Substitutions on a three-helix minibinder against the chaperone NapD, round by round

The target is NapD from Alphaproteobacteria, a small chaperone that helps mature the periplasmic nitrate reductase; the chain used here may be only one domain of it. The site is a patch of neighbouring strands. Ile15, Ser17 and Val19 come from one strand region, Glu41 and Ala43 to Asp46 from another, Lys50 to Val52, Val54 and Glu56 from a third, and Val82, Tyr83 and His85 from a fourth. Much of that surface is small or greasy, with charges at Glu41, Asp46, Lys50 and Glu56, and polar or aromatic groups at Ser17, Tyr83 and His85.

The binder is a 65-residue helical minibinder. All structures and binding effects described here are computed, and however plausible they look, none has been measured.

Target sequence: MPDPERAAAEPLGVISSLVVQARPERLAEIVDAIQARSDAEIAAMDPVGKLVVVLETASDRGLADATDALAALPGVLSVALVYHHSEPRAEGQAGLSPDWRAPR
Starting binder sequence: SISPIIGALLAAAEYLMRMGDKDDAELVYKALKRIYEKYRDRFPSPEEEEALKRMLEELERFLRR

Predicted structure:
């Protein structure tokens, strides 16, 4: 069955929250670029150019690729990962880092 | 479904409060508040709604400091 985006939103293995800082004069373009992605949602933003973006990707590799793509957008000053959760629901753990393993 | 997004933001809020990061926590608060208002009649479960309400209250207290 073709899924109307439900499967893309729910069976992802990695959920992340990012804070993106951007030049305010570029904000509209950056919003457009983020909204064009199927793996990203803008959860909040303010006029000074700070955005909260939630990513739903299939893997840690996908997260890294997405954050690199966001960081490369003209006018983006920084991308910071503030939350990251990986669930091995399927065989999607290839390329996982050894782990951030509980802070000691 | 909004459940994964809510979960990610709840966890981010807890983390940011623990780190003392008021600026980022405020932005996450705005995101959660917007979701709460948008979905008030359609939360997937009462547990999700309650968790979101509790986090909004915690964030409000944290941001007042």
């Amino acid at each position: 069955m073709p899924d109307p985006e439900r499967a893309a939103a729910e069976p992802l293995g990695v959920i992340s929250s990012l804070v993106v800082q951007a030049r305010p004069e570029r904000l509209a373009e950056i919003v457009d670029a983020i909204q064009a992605r199927s793996d990203a949602e803008i959860a909040a933003m303010d006029p000074v150019g700070k955005l909260v973006v939630v990513l739903e990707t299939a893997s840690d590799r996908g997260l890294a690729d997405a954050t690199d793509a966001l960081a490369a957008l003209p006018g983006v000053l920084s991308v910071a990962l503030v939350y990251h959760h990986s669930e091995p629901r399927a065989e999607g753990q290839a390329g996982l880092s050894p782990d951030w393993r509980a802070p000691r | 479904s909004i459940s994964p997004i809510i979960g990610a933001l709840l966890a981010a809020a807890e983390y940011l409060m623990r780190m003392g990061d008021k600026d980022d926590a405020e932005l996450v608060y705005k995101a959660l508040k917007r979701i709460y208002e948008k979905y008030r009649d359609r939360f997937p479960s009462p547990e999700e709604e309650e968790a979101l309400k509790r986090m909004l209250e915690e964030l409000e207290r944290f941001l007042r400091r």

In each round, substitutions were made on the baseline, meaning the best design so far, and the result was compared with it. The starting design had no reliably predicted placement on the target, so its contacts cannot be read.

1. Round 1 combined D24Y + L27P + V28I, all in the binder's helix 2. The set is predicted to destabilize the complex, so the starting design remained the baseline. Neither version had a dependable placement, so no contact explains the result. One likely contributor is Pro27, since proline fits poorly inside a helix, but the three changes were not tested separately.

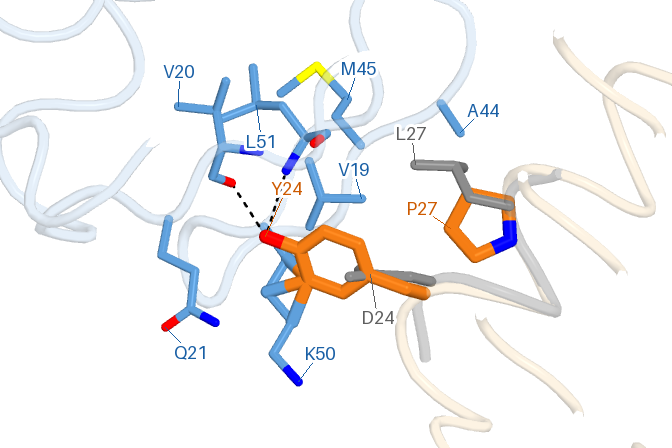
Close-up of D24Y and L27P, old side chains gray and new ones orange, with the old binder laid onto the new pose and target residues including Lys50, Leu51 and Met45 in blue. In every panel, a dashed line is a polar contact in that particular model; the discussion ignores those that don't recur across predictions.

2. Round 2 tested a single substitution in helix 1 of the binder, G7H. It is predicted to leave the stability of the complex about where it was, and the baseline did not change. Histidine brings a polar aromatic ring where glycine has no side chain at all. With no trustworthy placement before or after, the model cannot say what that ring would meet on the target.

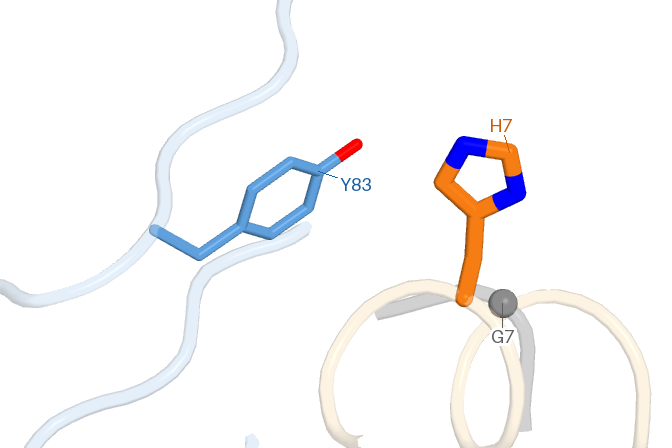
Close-up of G7H, with the target's Tyr83 shown.

3. Round 3 was A12P, in the middle of helix 1. It is predicted to destabilize the complex, and the baseline was kept. Again there were no readable contacts on either side of the change. The probable reason lies in the binder itself: proline cannot supply the backbone hydrogen that a helix normally uses at an interior position, so helix 1 may have been disturbed.

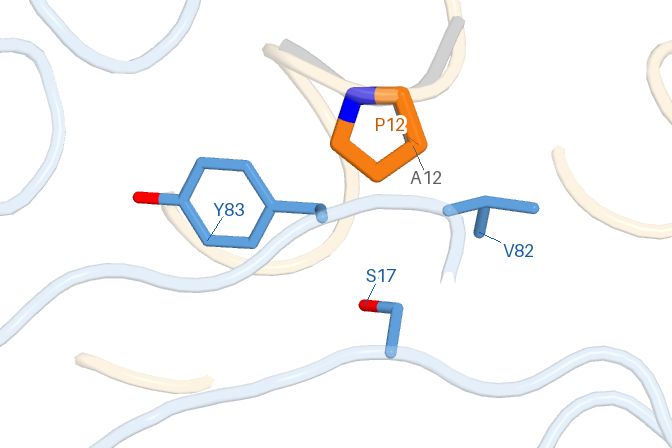
Close-up of A12P, with the old binder laid onto the new pose and the target's Ser17, Val82 and Tyr83 shown.

4. Round 4 joined I5Y + L27V + R34K, the first in helix 1 and the other two in helix 2. The modelled interface neither improved nor deteriorated to any meaningful degree, so the starting design was still the baseline. Two of the swaps are conservative: Leu to Val stays greasy, and Arg to Lys keeps the positive charge. Tyr5 is a larger change, but without a reliable placement its effect on the target cannot be judged.

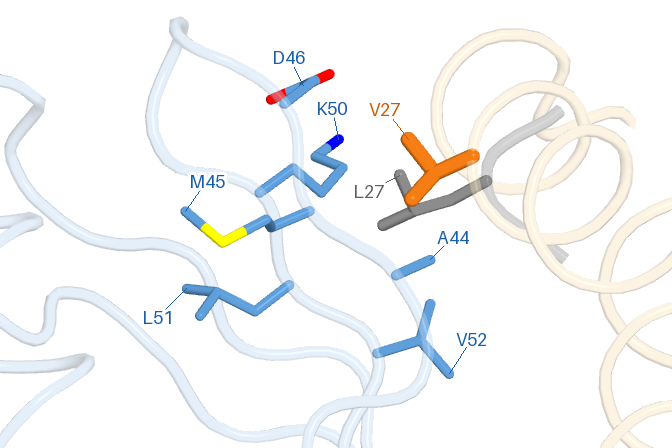
Close-up of L27V, with target residues including Ala44, Met45, Leu51 and Val52 shown.

5. Round 5 brought together P4A + A8G in helix 1 and A31G in helix 2. The modelled interface improved, and this triple mutant became the baseline. Contacts could now be read. Ala4 rested against the target's Glu56, the backbone of Gly8 formed a hydrogen bond with Ser17, and Gly31 lay only marginally near Ala43 and Ala44. A fair inference is that smaller residues let the helices sit closer to the strands, but the three substitutions arrived together and cannot be ranked.

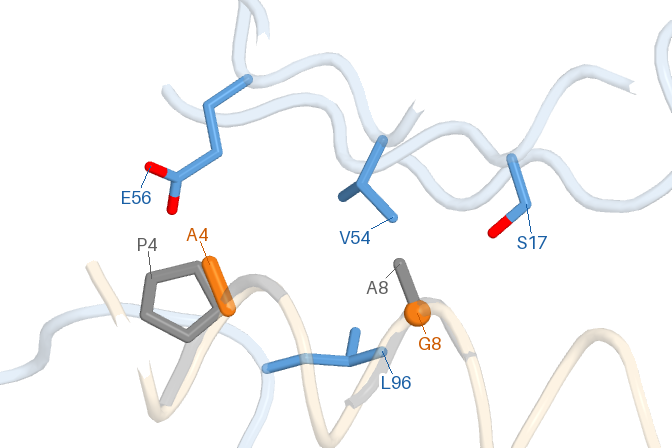
Close-up of A8G and P4A, with the old binder laid onto the new pose and the target's Ser17, Val54, Glu56 and Leu96 shown.

6. Round 6 placed three aromatic residues at once: S1Y in the leading loop, R34W in helix 2 and A51F in helix 3. The combination is predicted to destabilize the complex strongly, and the round 5 design stayed the baseline. Before the change, the backbone of Ser1 made a hydrogen bond to the target's Glu41, while Arg34 and Ala51 had no lasting contact with the target. Afterwards the predicted placement was no longer dependable. Added bulk may have upset the fit, but the contacts do not show which substitution was responsible.

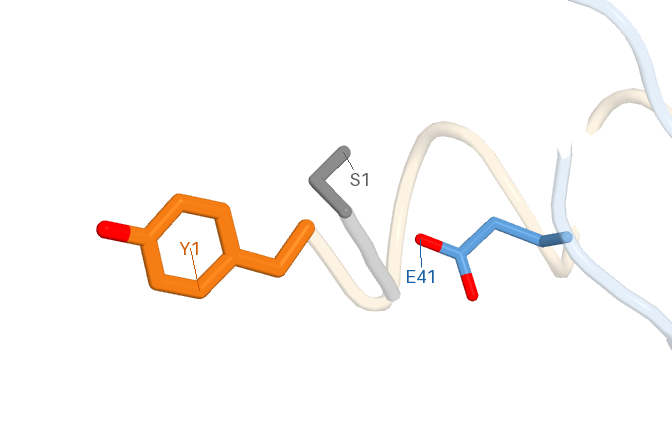
Close-up of S1Y, with the target's Glu41 shown.

7. Round 7 changed one helix 1 residue, I5H. It is predicted to destabilize the complex, so the baseline was unchanged. In the baseline, Ile5 lay against the target's Glu41 and Ala43; with His5, a reliable placement was lost. The likely reason is polarity, because histidine is a poorer partner than isoleucine for a small greasy residue such as Ala43.

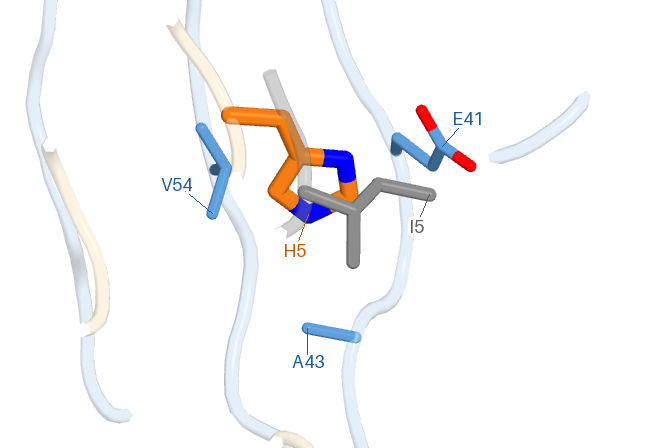
Close-up of I5H, with the target's Glu41, Ala43 and Val54 shown.

8. Round 8 paired A12R in helix 1 with D24N at the start of helix 2. The modelled interface deteriorated, and the baseline was retained. Ala12 had only grazed the target's Ser17 and Val82, whereas Asp24 had packed against Val19 and formed a salt bridge with Lys50. Asparagine has no charge, so it cannot keep that salt bridge, which probably counted against the pair. Arg12 also put a long charged chain in a tight spot, and the two effects were not separated.

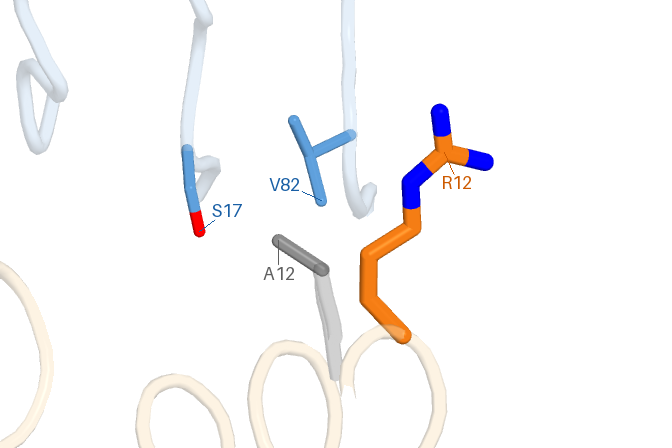
Close-up of A12R, with the target's Ser17 and Val82 shown.

9. Round 9 combined S1H in the loop with A11W in helix 1. The predicted stability of the complex was essentially unchanged, and the baseline was not replaced. His1 kept a hydrogen bond to the target's Glu41 and also packed against it, while Trp11 stayed on Tyr83, as Ala11 had. Elsewhere, Ala4 gained contact with Ile15, but Ile5 lost its contact with Ala43. These gains and losses may simply have offset one another.

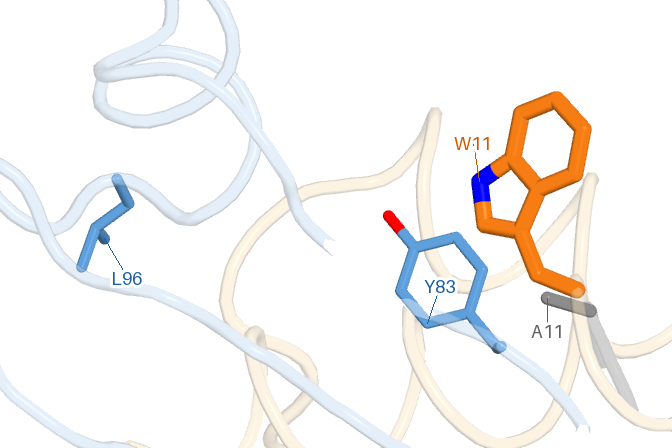
Close-up of A11W, with the target's Tyr83 and Leu96 shown.

10. Round 10 made two substitutions in helix 1, G7H + Y15Q. Together they are predicted to stabilize the complex, and the design carrying both became the baseline. Gly7 had made no lasting contact; His7 packed on the target's Ile15 and hydrogen-bonded with Tyr83. Gln15 still covered Val82, as Tyr15 had, and Val28 in helix 2 gained contact with Val52. Histidine can offer both a ring surface and a polar group, which plausibly suits this spot. G7H alone had made no difference in round 2, but that was on a design without a dependable placement, and here its share cannot be split from that of Y15Q.

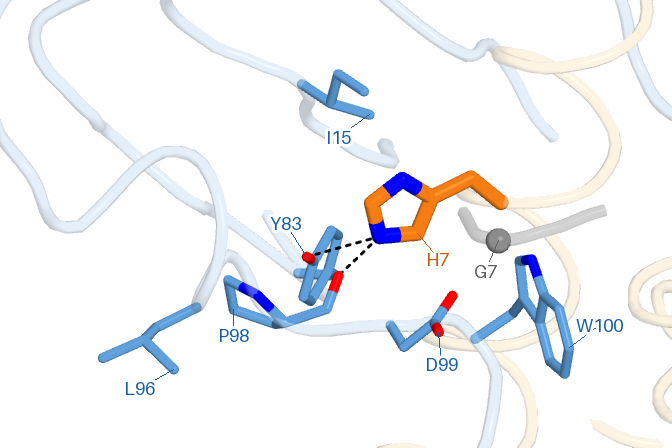
Close-up of G7H, with target residues including Ile15, Tyr83, Leu96 and Trp100 shown.

11. Round 11 tried E14N in helix 1 with E47Q in helix 3. The modelled interface held steady, and the baseline stood. Glu14 had only skimmed the target's Trp100 and Arg101, and Asn14 lost even that. Gln47 picked up an equally faint contact with Leu96. Contacts this slight probably contribute little, so trading one for another would hardly matter.

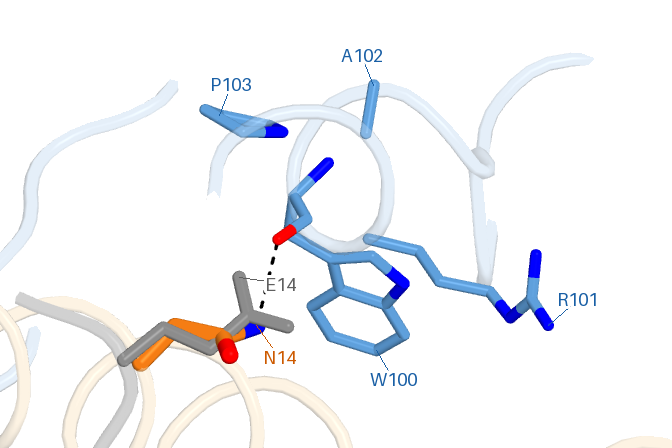
Close-up of E14N, with the target's Trp100, Arg101, Ala102 and Pro103 shown.

12. Round 12 altered three helix 1 positions, I5N + L10I + Q15M. The set is predicted to destabilize the complex, and the round 10 design remained the baseline. Asn5 gained a hydrogen bond to the target's Glu41 and still packed on it, but lost Ala43. Ile10 gave up the contact Leu10 had made with Trp100, and Met15 held Val82 less firmly than Gln15 had. Lost packing is the likely common thread, though no single substitution can be blamed.

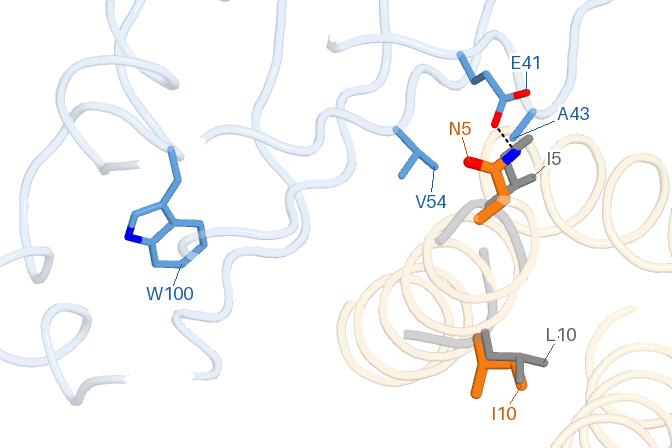
Close-up of I5N and L10I, with the target's Glu41, Ala43, Val54 and Trp100 shown.

13. Round 13 returned to helix 1 position 14 with E14Y alone. It is predicted to make no real difference to the complex, so the baseline carried on. The faint contact of Glu14 with the target's Trp100 and Arg101 disappeared, and the tyrosine ring found no lasting partner in its place. Aromatic bulk seems to have little to work with here.

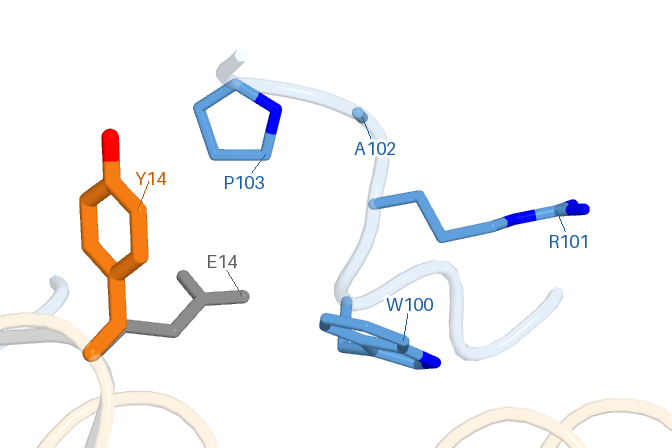
Close-up of E14Y, with the target's Trp100, Arg101, Ala102 and Pro103 shown.

14. Round 14 tested E14Q, again as a single substitution. The modelled interface was practically unaltered, and the baseline was kept. Glutamine is close to glutamate in size but uncharged, and it too lost the light touch on the target's Trp100 and Arg101. The negative charge at this position therefore appears to matter little.

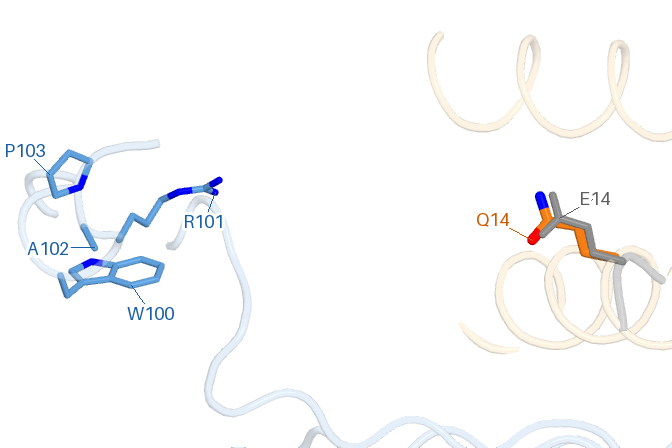
Close-up of E14Q, with the target's Trp100, Arg101, Ala102 and Pro103 shown.

15. Round 15 was A11G, a single substitution in helix 1. It is predicted to stabilize the complex by a large margin, and it became the baseline. Ala11 had packed on the target's Tyr83, while Gly11 made only a trace of contact there. Meanwhile His7 added packing on His85. Removing a side chain may have let the helix settle better around Tyr83, but the listed contacts alone do not account for so large an effect.

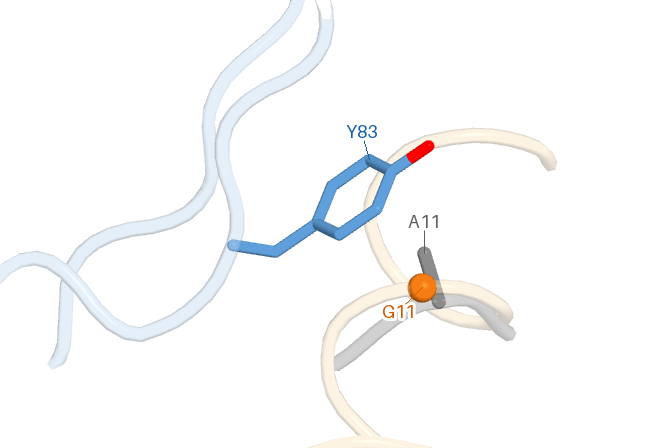
Close-up of A11G, with the target's Tyr83 shown.

16. Round 16 combined I5V + M19Q in helix 1 with K38R in helix 2. The predicted stability of the complex barely moved, and the baseline was left as it was. Val5 packed on the target's Glu41 and Ala43 just as Ile5 had, probably because it is also greasy and similar in shape. Positions 19 and 38 had no lasting target contact before or after.

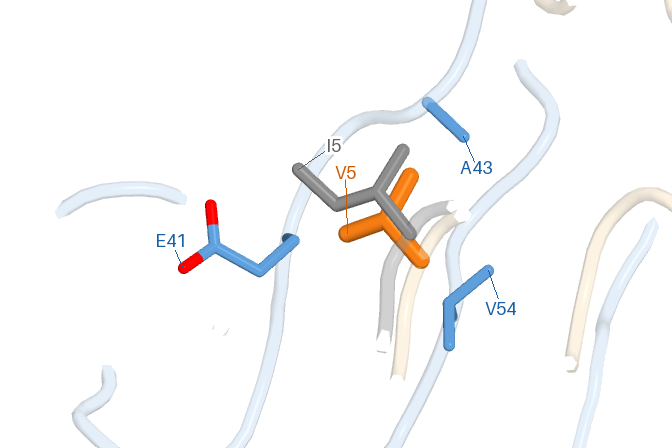
Close-up of I5V, with the target's Glu41, Ala43 and Val54 shown.

The best design overall was therefore the one from round 15, which carries P4A + G7H + A8G + A11G + Y15Q + A31G. It is predicted to form a far more stable complex than the starting design, with a confidently modelled interface.

Final binder sequence: SISAIIHGLLGAAEQLMRMGDKDDAELVYKGLKRIYEKYRDRFPSPEEEEALKRMLEELERFLRR

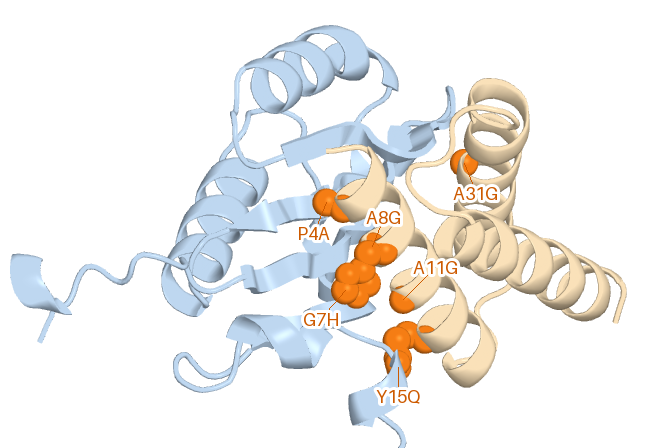
The whole final complex, target in pale blue and binder in pale orange, with the side chains that differ from the start as orange spheres.

What does this target want from a binder? The predictions favor two helices lying on the strands, each with its own job. In helix 1, position 5 needs a greasy side chain against Glu41 and Ala43: valine matched isoleucine, histidine alone was worse, and asparagine was part of a losing set. Leu9 also packs on Ala43. His7 reaches Ile15, Tyr83 and His85, although its benefit was never isolated from that of Y15Q. Gly8 offers its backbone to Ser17, and Gly11 has the clearest single-substitution support, even though its contacts explain little. Gln15 and Leu16 cover Val82.

In helix 2, Asp24 supplies the negative charge that pairs with Lys50. Leu27 fills the greasy stretch from Ala44 and Met45 across to Leu51 and Val52, also touching Lys50, and Val28 adds to the packing on Val52. These leucine and valine roles are read from the final model, since changes at 27 and 28 were tried only before a dependable placement existed.

As for what to avoid, the predictions speak against proline inside helix 1 at position 12 and a polar replacement at position 5. They also caution, less certainly because the edits came in groups, against proline at 27, loss of the charge at 24, and large aromatics spread over positions 1, 34 and 51. Position 14 seems free to vary, so effort is better spent elsewhere. Whether the final design binds at all remains a question for experiment.